Engineer: The target is the hydrogenase expression/formation protein HypC from Bacillota: MCVALPGTVIEVRDKDATVDFNGNTVNARTGLVDVQKGDRVLVHAGCIMQKVSESEAEEIERLFKELEAI

The starting nanobody, numbered sequentially like the target, is: EVQLVESGGGLVQPGRSLTLSCAASGFIFEVQSEGWYRQAPGKQRELVAAINDRYTKYADSVKGRFTISRDNAKNSIYLQMNSLRPEDTALYYCARLERLRGPLQKVVWGQGTQVTVSS

The two are predicted to dock like this:
């Protein structure tokens, strides 16, 4: 099972959005999920795949941080 | 796609030892680090041990009792668990942090292997 590091939507356009990962951004396609600025999202294969709650994003980040900080 | 399969869990008495294994198959992306997490019923999943090319890290509660190791030729990591205590009872998960494209990262999780330490 794979869990992507969540990003934050910082700009929404017609068919894509800018998603921020701690200051580094990517463009990801919308259309599968309605998003707005500030949403926490999972990105896969250039697409926003789902929104996550802030508490879900924080739990994912907590687990990542411990494995990343080694 | 990558799959992680844990094995080696079981029921043991306090003070005994177990070795957990985690085998990875289907290696597509760059591995940044790997580790073992555990989750007891009603509790949050927590890091037990982590390893990369240079360093290891342990949760304070397991230092001196548990040892993580890696065998790159077998795409496997291991957790040697000595002096087991009832509070070590949990579902143990293997995890791998992979670097994707750009700033994207993901964690791959195994299915978990149950460790129960009880009289």
């Amino acid at each position: 099972m794979c869990v992507a590091l969540p990003g934050t939507v910082i700009e929404v356009r017609d068919k894509d959005a800018t998603v921020d990962f701690n200051g580094n951004t990517v463009n990801a396609r919308t259309g599968l999920v309605d998003v707005q600025k500030g949403d926490r999202v999972l990105v896969h294969a250039g697409c926003i795949m789902q929104k996550v709650s802030e508490s879900e994003a924080e739990e994912i980040e907590r687990l990542f941080k411990e494995l990343e900080a080694i | 796609e990558v799959q992680l399969v844990e094995s080696g869990g079981g029921l043991v008495q306090p003070g005994r030892s177990l070795t957990l294994s985690c085998a990875a198959s289907g290696f597509i992306f760059e591995v940044q680090s790997e580790g073992w997490y555990r989750q007891a019923p009603g509790k949050q999943r927590e890091l037990v041990a982590a390893i990369n090319d240079r360093y290891t890290k342990y949760a304070d509660s397991v230092k001196g009792r548990f040892t993580i190791s890696r065998d790159n030729a077998k795409n496997s990591i291991y957790l040697q668990m000595n002096s087991l205590r009832p509070e070590d009872t949990a579902l143990y998960y293997c995890a791998r942090l992979e670097r994707l494209r750009g700033p994207l990262q993901k964690v791959v999780w195994g299915q978990g292997t149950q460790v129960t330490v009880s009289s």

Analyst: All structures and effects here are computed rather than measured, with each outcome drawn from a comparison of predicted interfaces.

Engineer: Binder V107 in CDR3 pairs its backbone with target V3 and rests against target F64. What does V to T at position 107 do?

Analyst: The mutant comes out far behind the start in the prediction, with no reliable binding pose. Threonine has valine's shape, so the likely problem is a hydroxyl in a hydrophobic site.

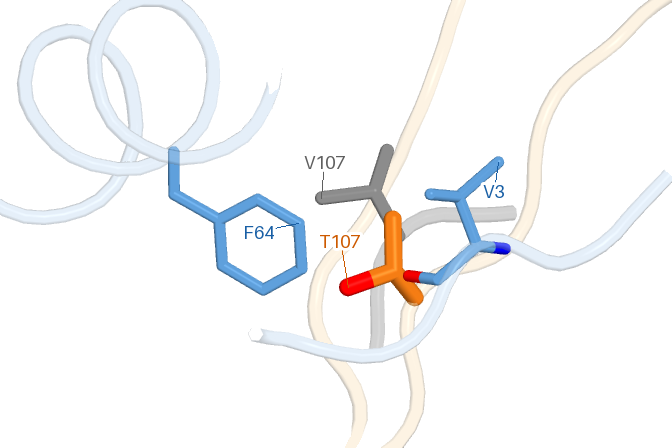
V to T at position 107 is laid onto the earlier pose, with the old side chain gray, the new one orange, and target V3 and F64 blue. The close-ups each come from a single predicted structure, whose polar contacts are dashed; the text follows the consensus of the predictions, so the two can differ.

Engineer: What about L to I at position 97? That CDR3 leucine touches F64, L67 and E68 on the target's helix.

Analyst: It is predicted to be beneficial and becomes the current lead. Isoleucine keeps those neighbours, while binder Y37 trades its hydrogen bond to target L63 for one to E66, and binder R45 gains a salt bridge to E66. The different branching may reseat the helix.

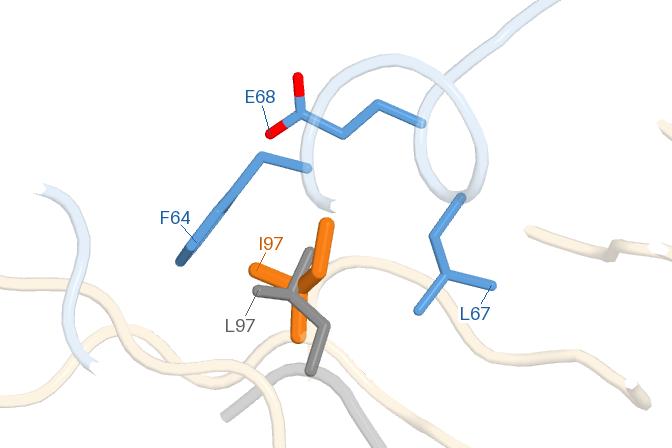
L to I at position 97 is shown with target F64, L67 and E68.

Engineer: With isoleucine against those same residues, what follows from I to V at position 97?

Analyst: The modelled interaction gets stronger again, so valine is carried forward. It touches target F64, L67 and A69, while target E68 now hydrogen-bonds to binder Y55. A smaller side chain may let the helix end settle differently.

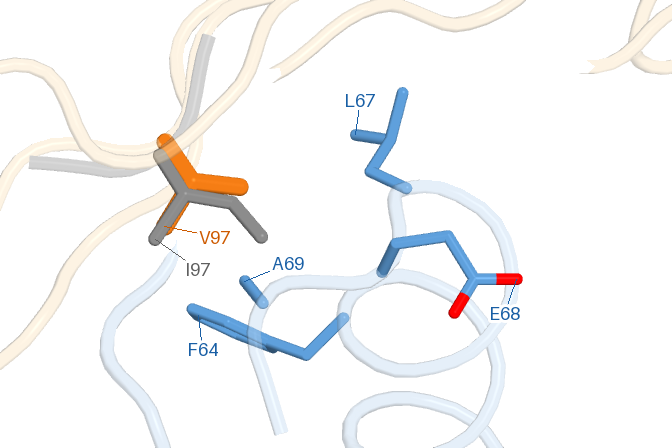
I to V at position 97 appears beside target F64, L67, E68 and A69.

Engineer: Binder K57 in CDR2 forms a salt bridge with target E68 and a hydrogen bond to the target's E66 backbone. How does K to S at position 57 fare?

Analyst: By the model, it is much less likely to bind than the current lead. The pose changes, placing serine at target A4 and F64. Short and uncharged, it probably cannot hold the helix end as lysine does.

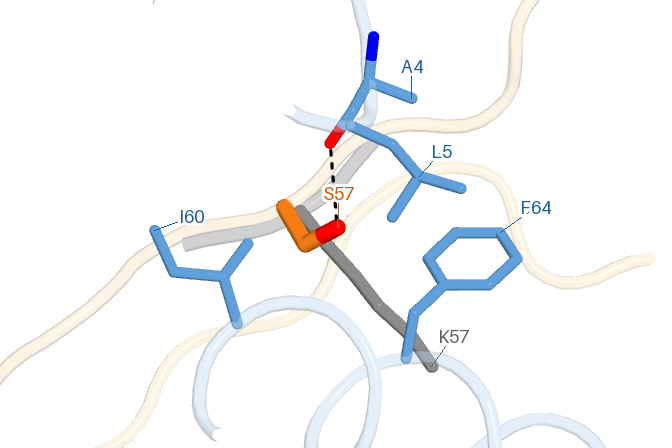
K to S at position 57 is shown with the old binder laid onto the new pose, near target A4, L5, I60 and F64.

Engineer: And Y to H at position 55, where the CDR2 tyrosine lies against target E68 and hydrogen-bonds to it?

Analyst: That is predicted to be strongly deleterious. Histidine only grazes target I70, and binder K57 loses its bond to the target's E66 backbone. Disturbing that neighbour may matter as much as losing the tyrosine's contacts.

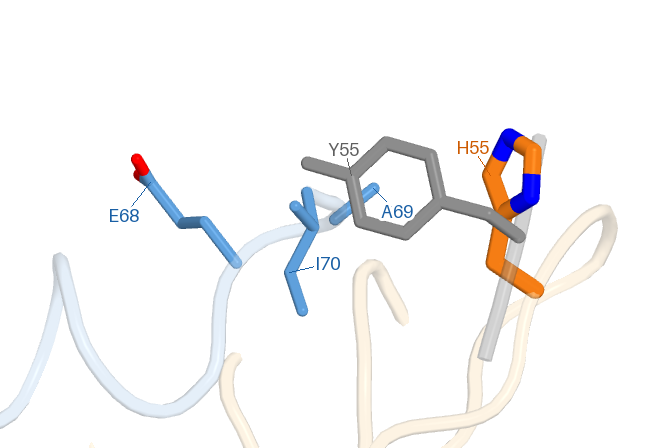
Y to H at position 55 is drawn with target E68, A69 and I70.

Engineer: In the current lead, binder V107 packs against both V3 and F64 of the target. What does V to T at position 107 do here?

Analyst: Again the modelled interaction gets much weaker, and no dependable pose emerges. The site appears to resist a polar group in either background.

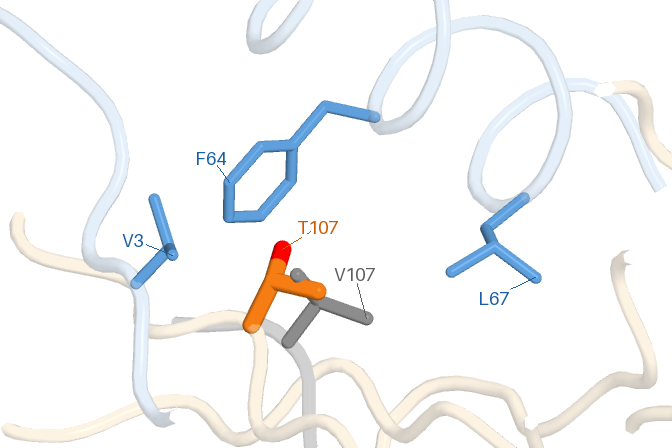
V to T at position 107 appears with target V3, F64 and L67.

Engineer: Binder Q105 in CDR3 pairs backbones with target L5 and touches both L5 and F64. What about Q to Y at position 105?

Analyst: It comes out behind in the prediction. Tyrosine keeps those contacts, but binder L104 leaves target V43 and binder W109 leaves target V3. The ring may be accommodated at its neighbours' expense.

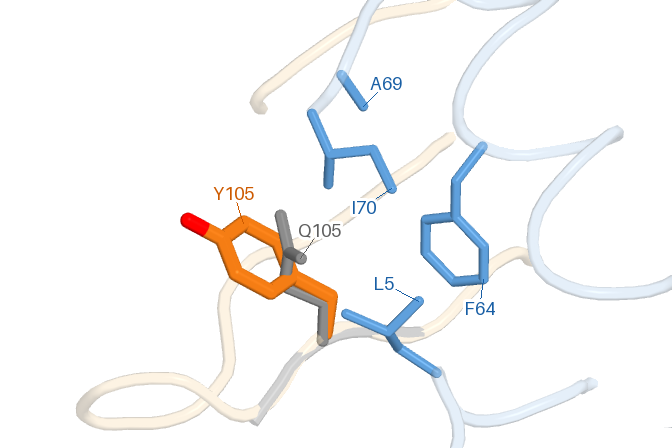
Q to Y at position 105 is shown among target L5, F64, A69 and I70.

Engineer: In CDR1, binder S33 hydrogen-bonds to the backbone of target L67. How does S to H at position 33 do?

Analyst: The mutant is far less likely to bind, by the model, and cannot be placed with confidence. A ring probably does not fit where the small hydroxyl approaches the backbone.

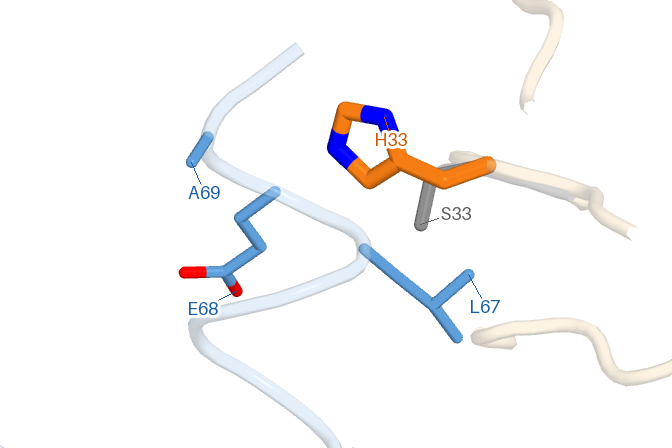
S to H at position 33 is drawn beside target L67, E68 and A69.

Engineer: And S to F at position 33, replacing that same partner of target L67?

Analyst: This too falls far behind in the prediction, without a credible pose. Phenylalanine is bulky and its side chain cannot make the hydrogen bond, which supports a need for something small and polar.

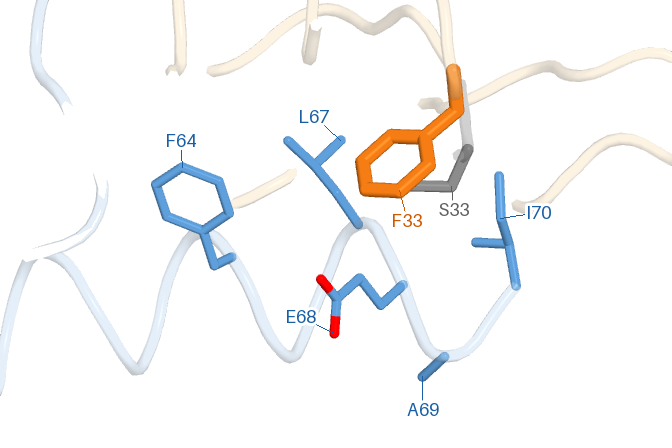
S to F at position 33 appears with target F64 and L67 through I70.

Engineer: Binder L104 in CDR3 sits against target F21 and V43. What happens with L to F at position 104?

Analyst: The modelled interaction gets much weaker. Phenylalanine keeps both partners and also reaches target V26, so the contacts do not explain the loss.

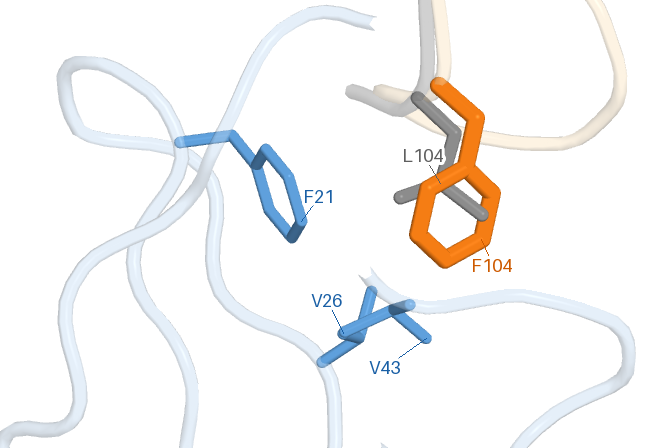
L to F at position 104 is shown with target F21, V26 and V43.

Engineer: Take A to Y at position 50, K to D at position 57 and K to W at position 106 together. Binder A50 touches target L67, K57 engages target E66 and E68, and K106 skims target V3, A4 and F64.

Analyst: The combination is predicted to be strongly deleterious and yields no trustworthy pose. Aspartate may repel the target's glutamates and tyrosine may crowd its helix, but no single replacement can be blamed.

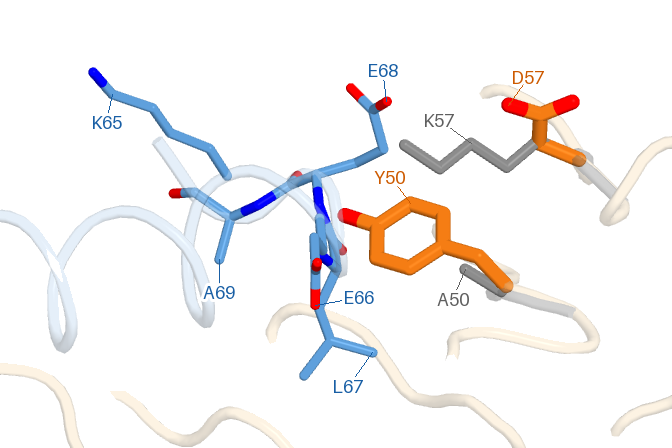
K to D at position 57 and A to Y at position 50 are laid onto the earlier pose beside target K65 through A69.

Engineer: What about Y to F at position 55, L to Q at position 104 and V to I at position 107? On the target, the tyrosine bonds to E68, the leucine touches F21 and V43, and the valine touches V3 and F64.

Analyst: That mutant comes out behind the current lead in the prediction. Binder F55 still touches target E68 without the hydrogen bond, Q104 keeps only target F21, and I107 packs against target L63 and F64 with its backbone pairing intact. The lost contacts may contribute, though their effects cannot be separated.

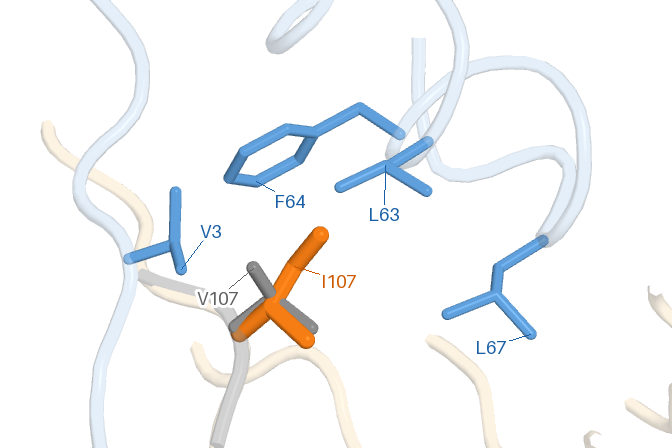
V to I at position 107 is drawn with target V3, L63, F64 and L67.

Engineer: Consider E to F at position 34, A to V at position 95 and V to E at position 108. The first two old residues hardly reach target L67, and the third rests on target C2.

Analyst: Together they are predicted to be neutral, so the current lead stays. Binder F34 remains marginal, V95 now packs against target L67, and E108 keeps target C2, while binder W109 loses target L63. These positions may be tolerant, or gains and losses may cancel.

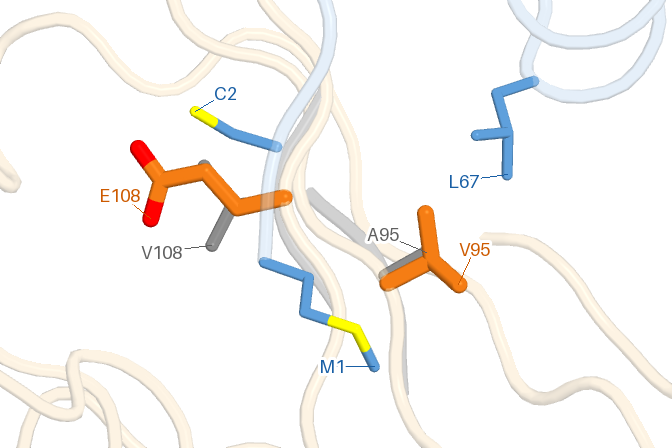
V to E at position 108 and A to V at position 95 appear with target M1, C2 and L67.

Engineer: How does Q to I at position 105 fare, given the glutamine's contacts with target L5 and F64?

Analyst: By the model, binding is much less likely, and the pose is unresolved. Branching next to the backbone may interfere with the pairing to target L5, which glutamine and tyrosine both allow.

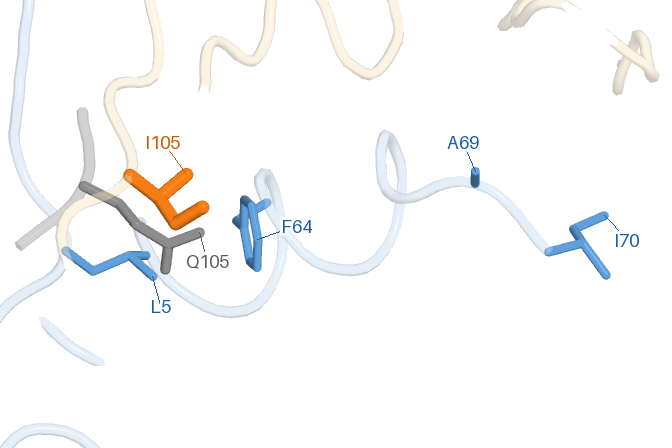
Q to I at position 105 is shown near target L5, F64, A69 and I70.

Engineer: Binder P103 in CDR3 nestles against the target's strand residues F21, N24 and V26. What about P to F at position 103?

Analyst: It lands far behind in the prediction. Of those partners, phenylalanine retains only N24. Proline's compact, rigid ring probably shapes the loop to fit this patch.

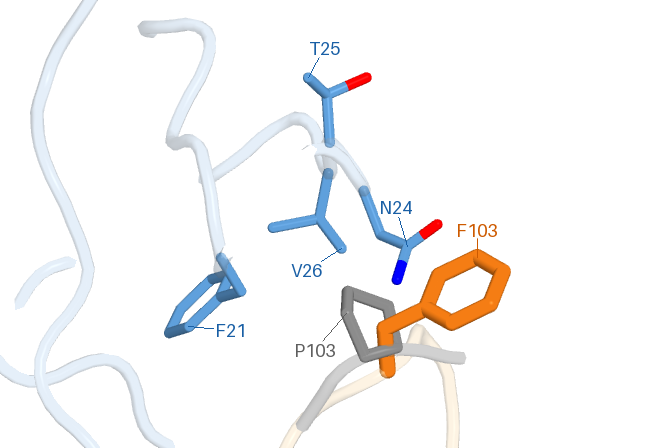
P to F at position 103 is drawn with target F21, N24, T25 and V26.

Engineer: And Q to V at position 105, again replacing the glutamine against target L5 and F64?

Analyst: Valine is predicted to be strongly deleterious, leaving no convincing pose. It shares isoleucine's beta branching, which reinforces the idea that this shape fits poorly here.

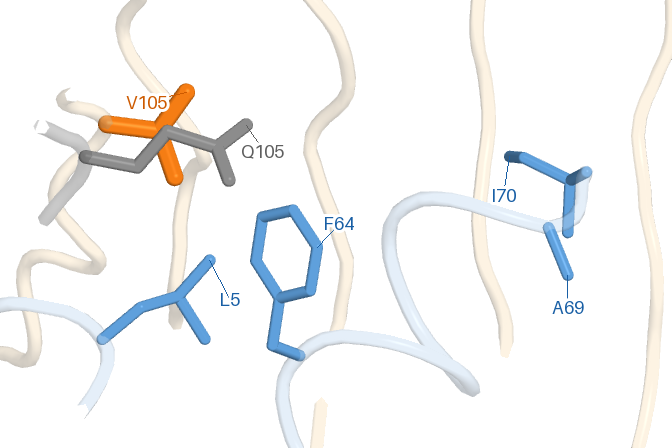
Q to V at position 105 appears beside target L5, F64, A69 and I70.

Engineer: What follows from Y to G at position 55, V to I at position 97 and V to L at position 107? Binder Y55 bonds to target E68, V97 touches target F64, L67 and A69, and V107 touches target V3 and F64.

Analyst: The mutant comes out ahead in the prediction and becomes the current lead. Binder L107 keeps valine's contacts and adds target L63, I97 exchanges target A69 for E68, and G55 just brushes target I70. The binder's Y37 and R45 regain hydrogen bonds to target L63 and R62, respectively. Fuller hydrophobic packing is a plausible cause, but none of the replacements is isolated in this background.

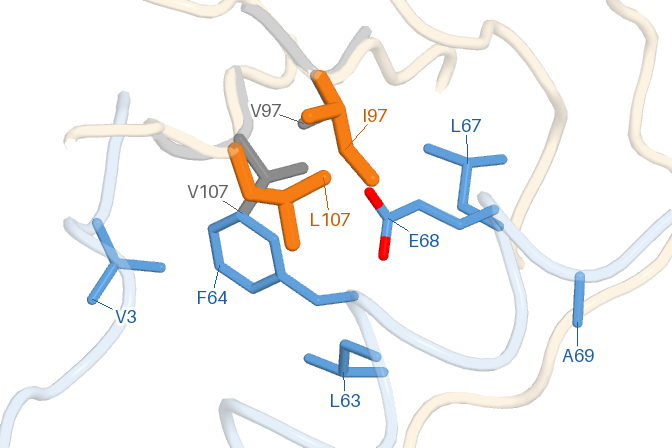
V to L at position 107 and V to I at position 97 are shown with target V3, L63, F64 and L67 through A69.

Engineer: How about K to R at position 57, P to F at position 103 and L to V at position 104? The lysine now bonds to the target backbone at E66 and A69 and touches I70. The proline covers target F21, N24 and V26, and the leucine touches F21.

Analyst: The modelled interaction gets far weaker. Arginine preserves lysine's bonds, but binder F103 keeps only target N24 and V104 scarcely reaches target V43. Uncovering target F21 is a likely cause, consistent with the single replacement at position 103.

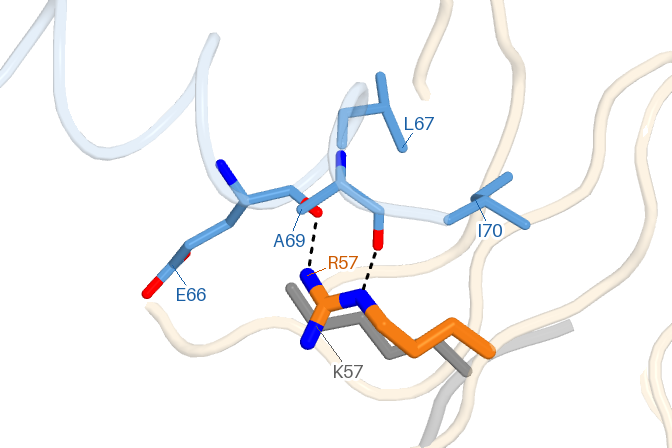
K to R at position 57 is drawn with target E66, L67, A69 and I70.

Engineer: Binder R96 in CDR3 makes only glancing contact with target L67. What does R to V at position 96 do?

Analyst: It comes out level in the prediction and is not carried forward. Valine is just as peripheral, which probably explains why little changes.

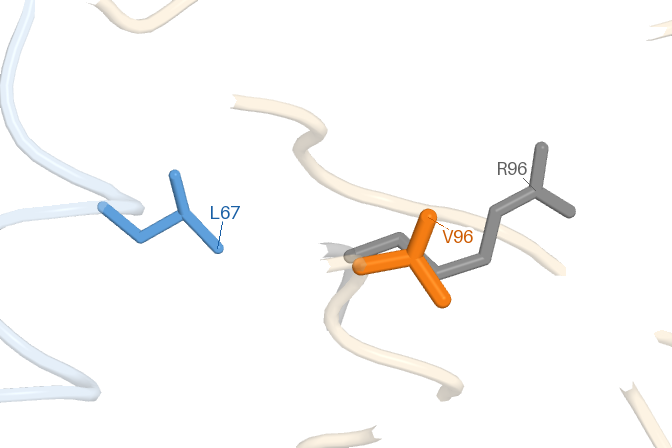
R to V at position 96 appears beside target L67.

Engineer: Which design ranks highest overall?

Analyst: The one with G55, I97 and L107, which comes out far ahead of the start in the prediction and has a confidently modelled interface: EVQLVESGGGLVQPGRSLTLSCAASGFIFEVQSEGWYRQAPGKQRELVAAINDRGTKYADSVKGRFTISRDNAKNSIYLQMNSLRPEDTALYYCARIERLRGPLQKLVWGQGTQVTVSS

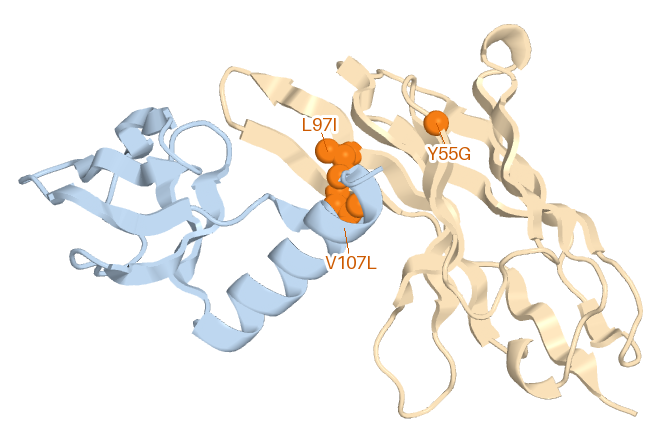
The whole final complex shows the target in pale blue and the binder in pale orange, with side chains that differ from the start as orange spheres.

Engineer: So what does this target want from a binder?

Analyst: The predictions favor a CDR3 that runs along the target's first residues, with binder positions 105, 107 and the adjoining W109 pairing backbones with target L5, V3 and M1. They favor glutamine at 105 and aliphatic side chains at 97 and 107 around target F64, with isoleucine and leucine in the best combination. Binder P103 and L104 suit the patch around target F21.

Along the target's helix and tail, they favor a small hydrogen-bonding residue at binder position 33 and a long, positive one at 57, supported by framework Y37, R45 and L47. Position 55 seems to depend on context, since histidine fares badly while glycine appears in the best design. Position 96 looks tolerant, as may 34, 95 and 108.

By the model, the things to avoid in the binder are a polar group at 107, rings at 33, beta branching or tyrosine at 105, phenylalanine at 103 or 104, and a short side chain at 57.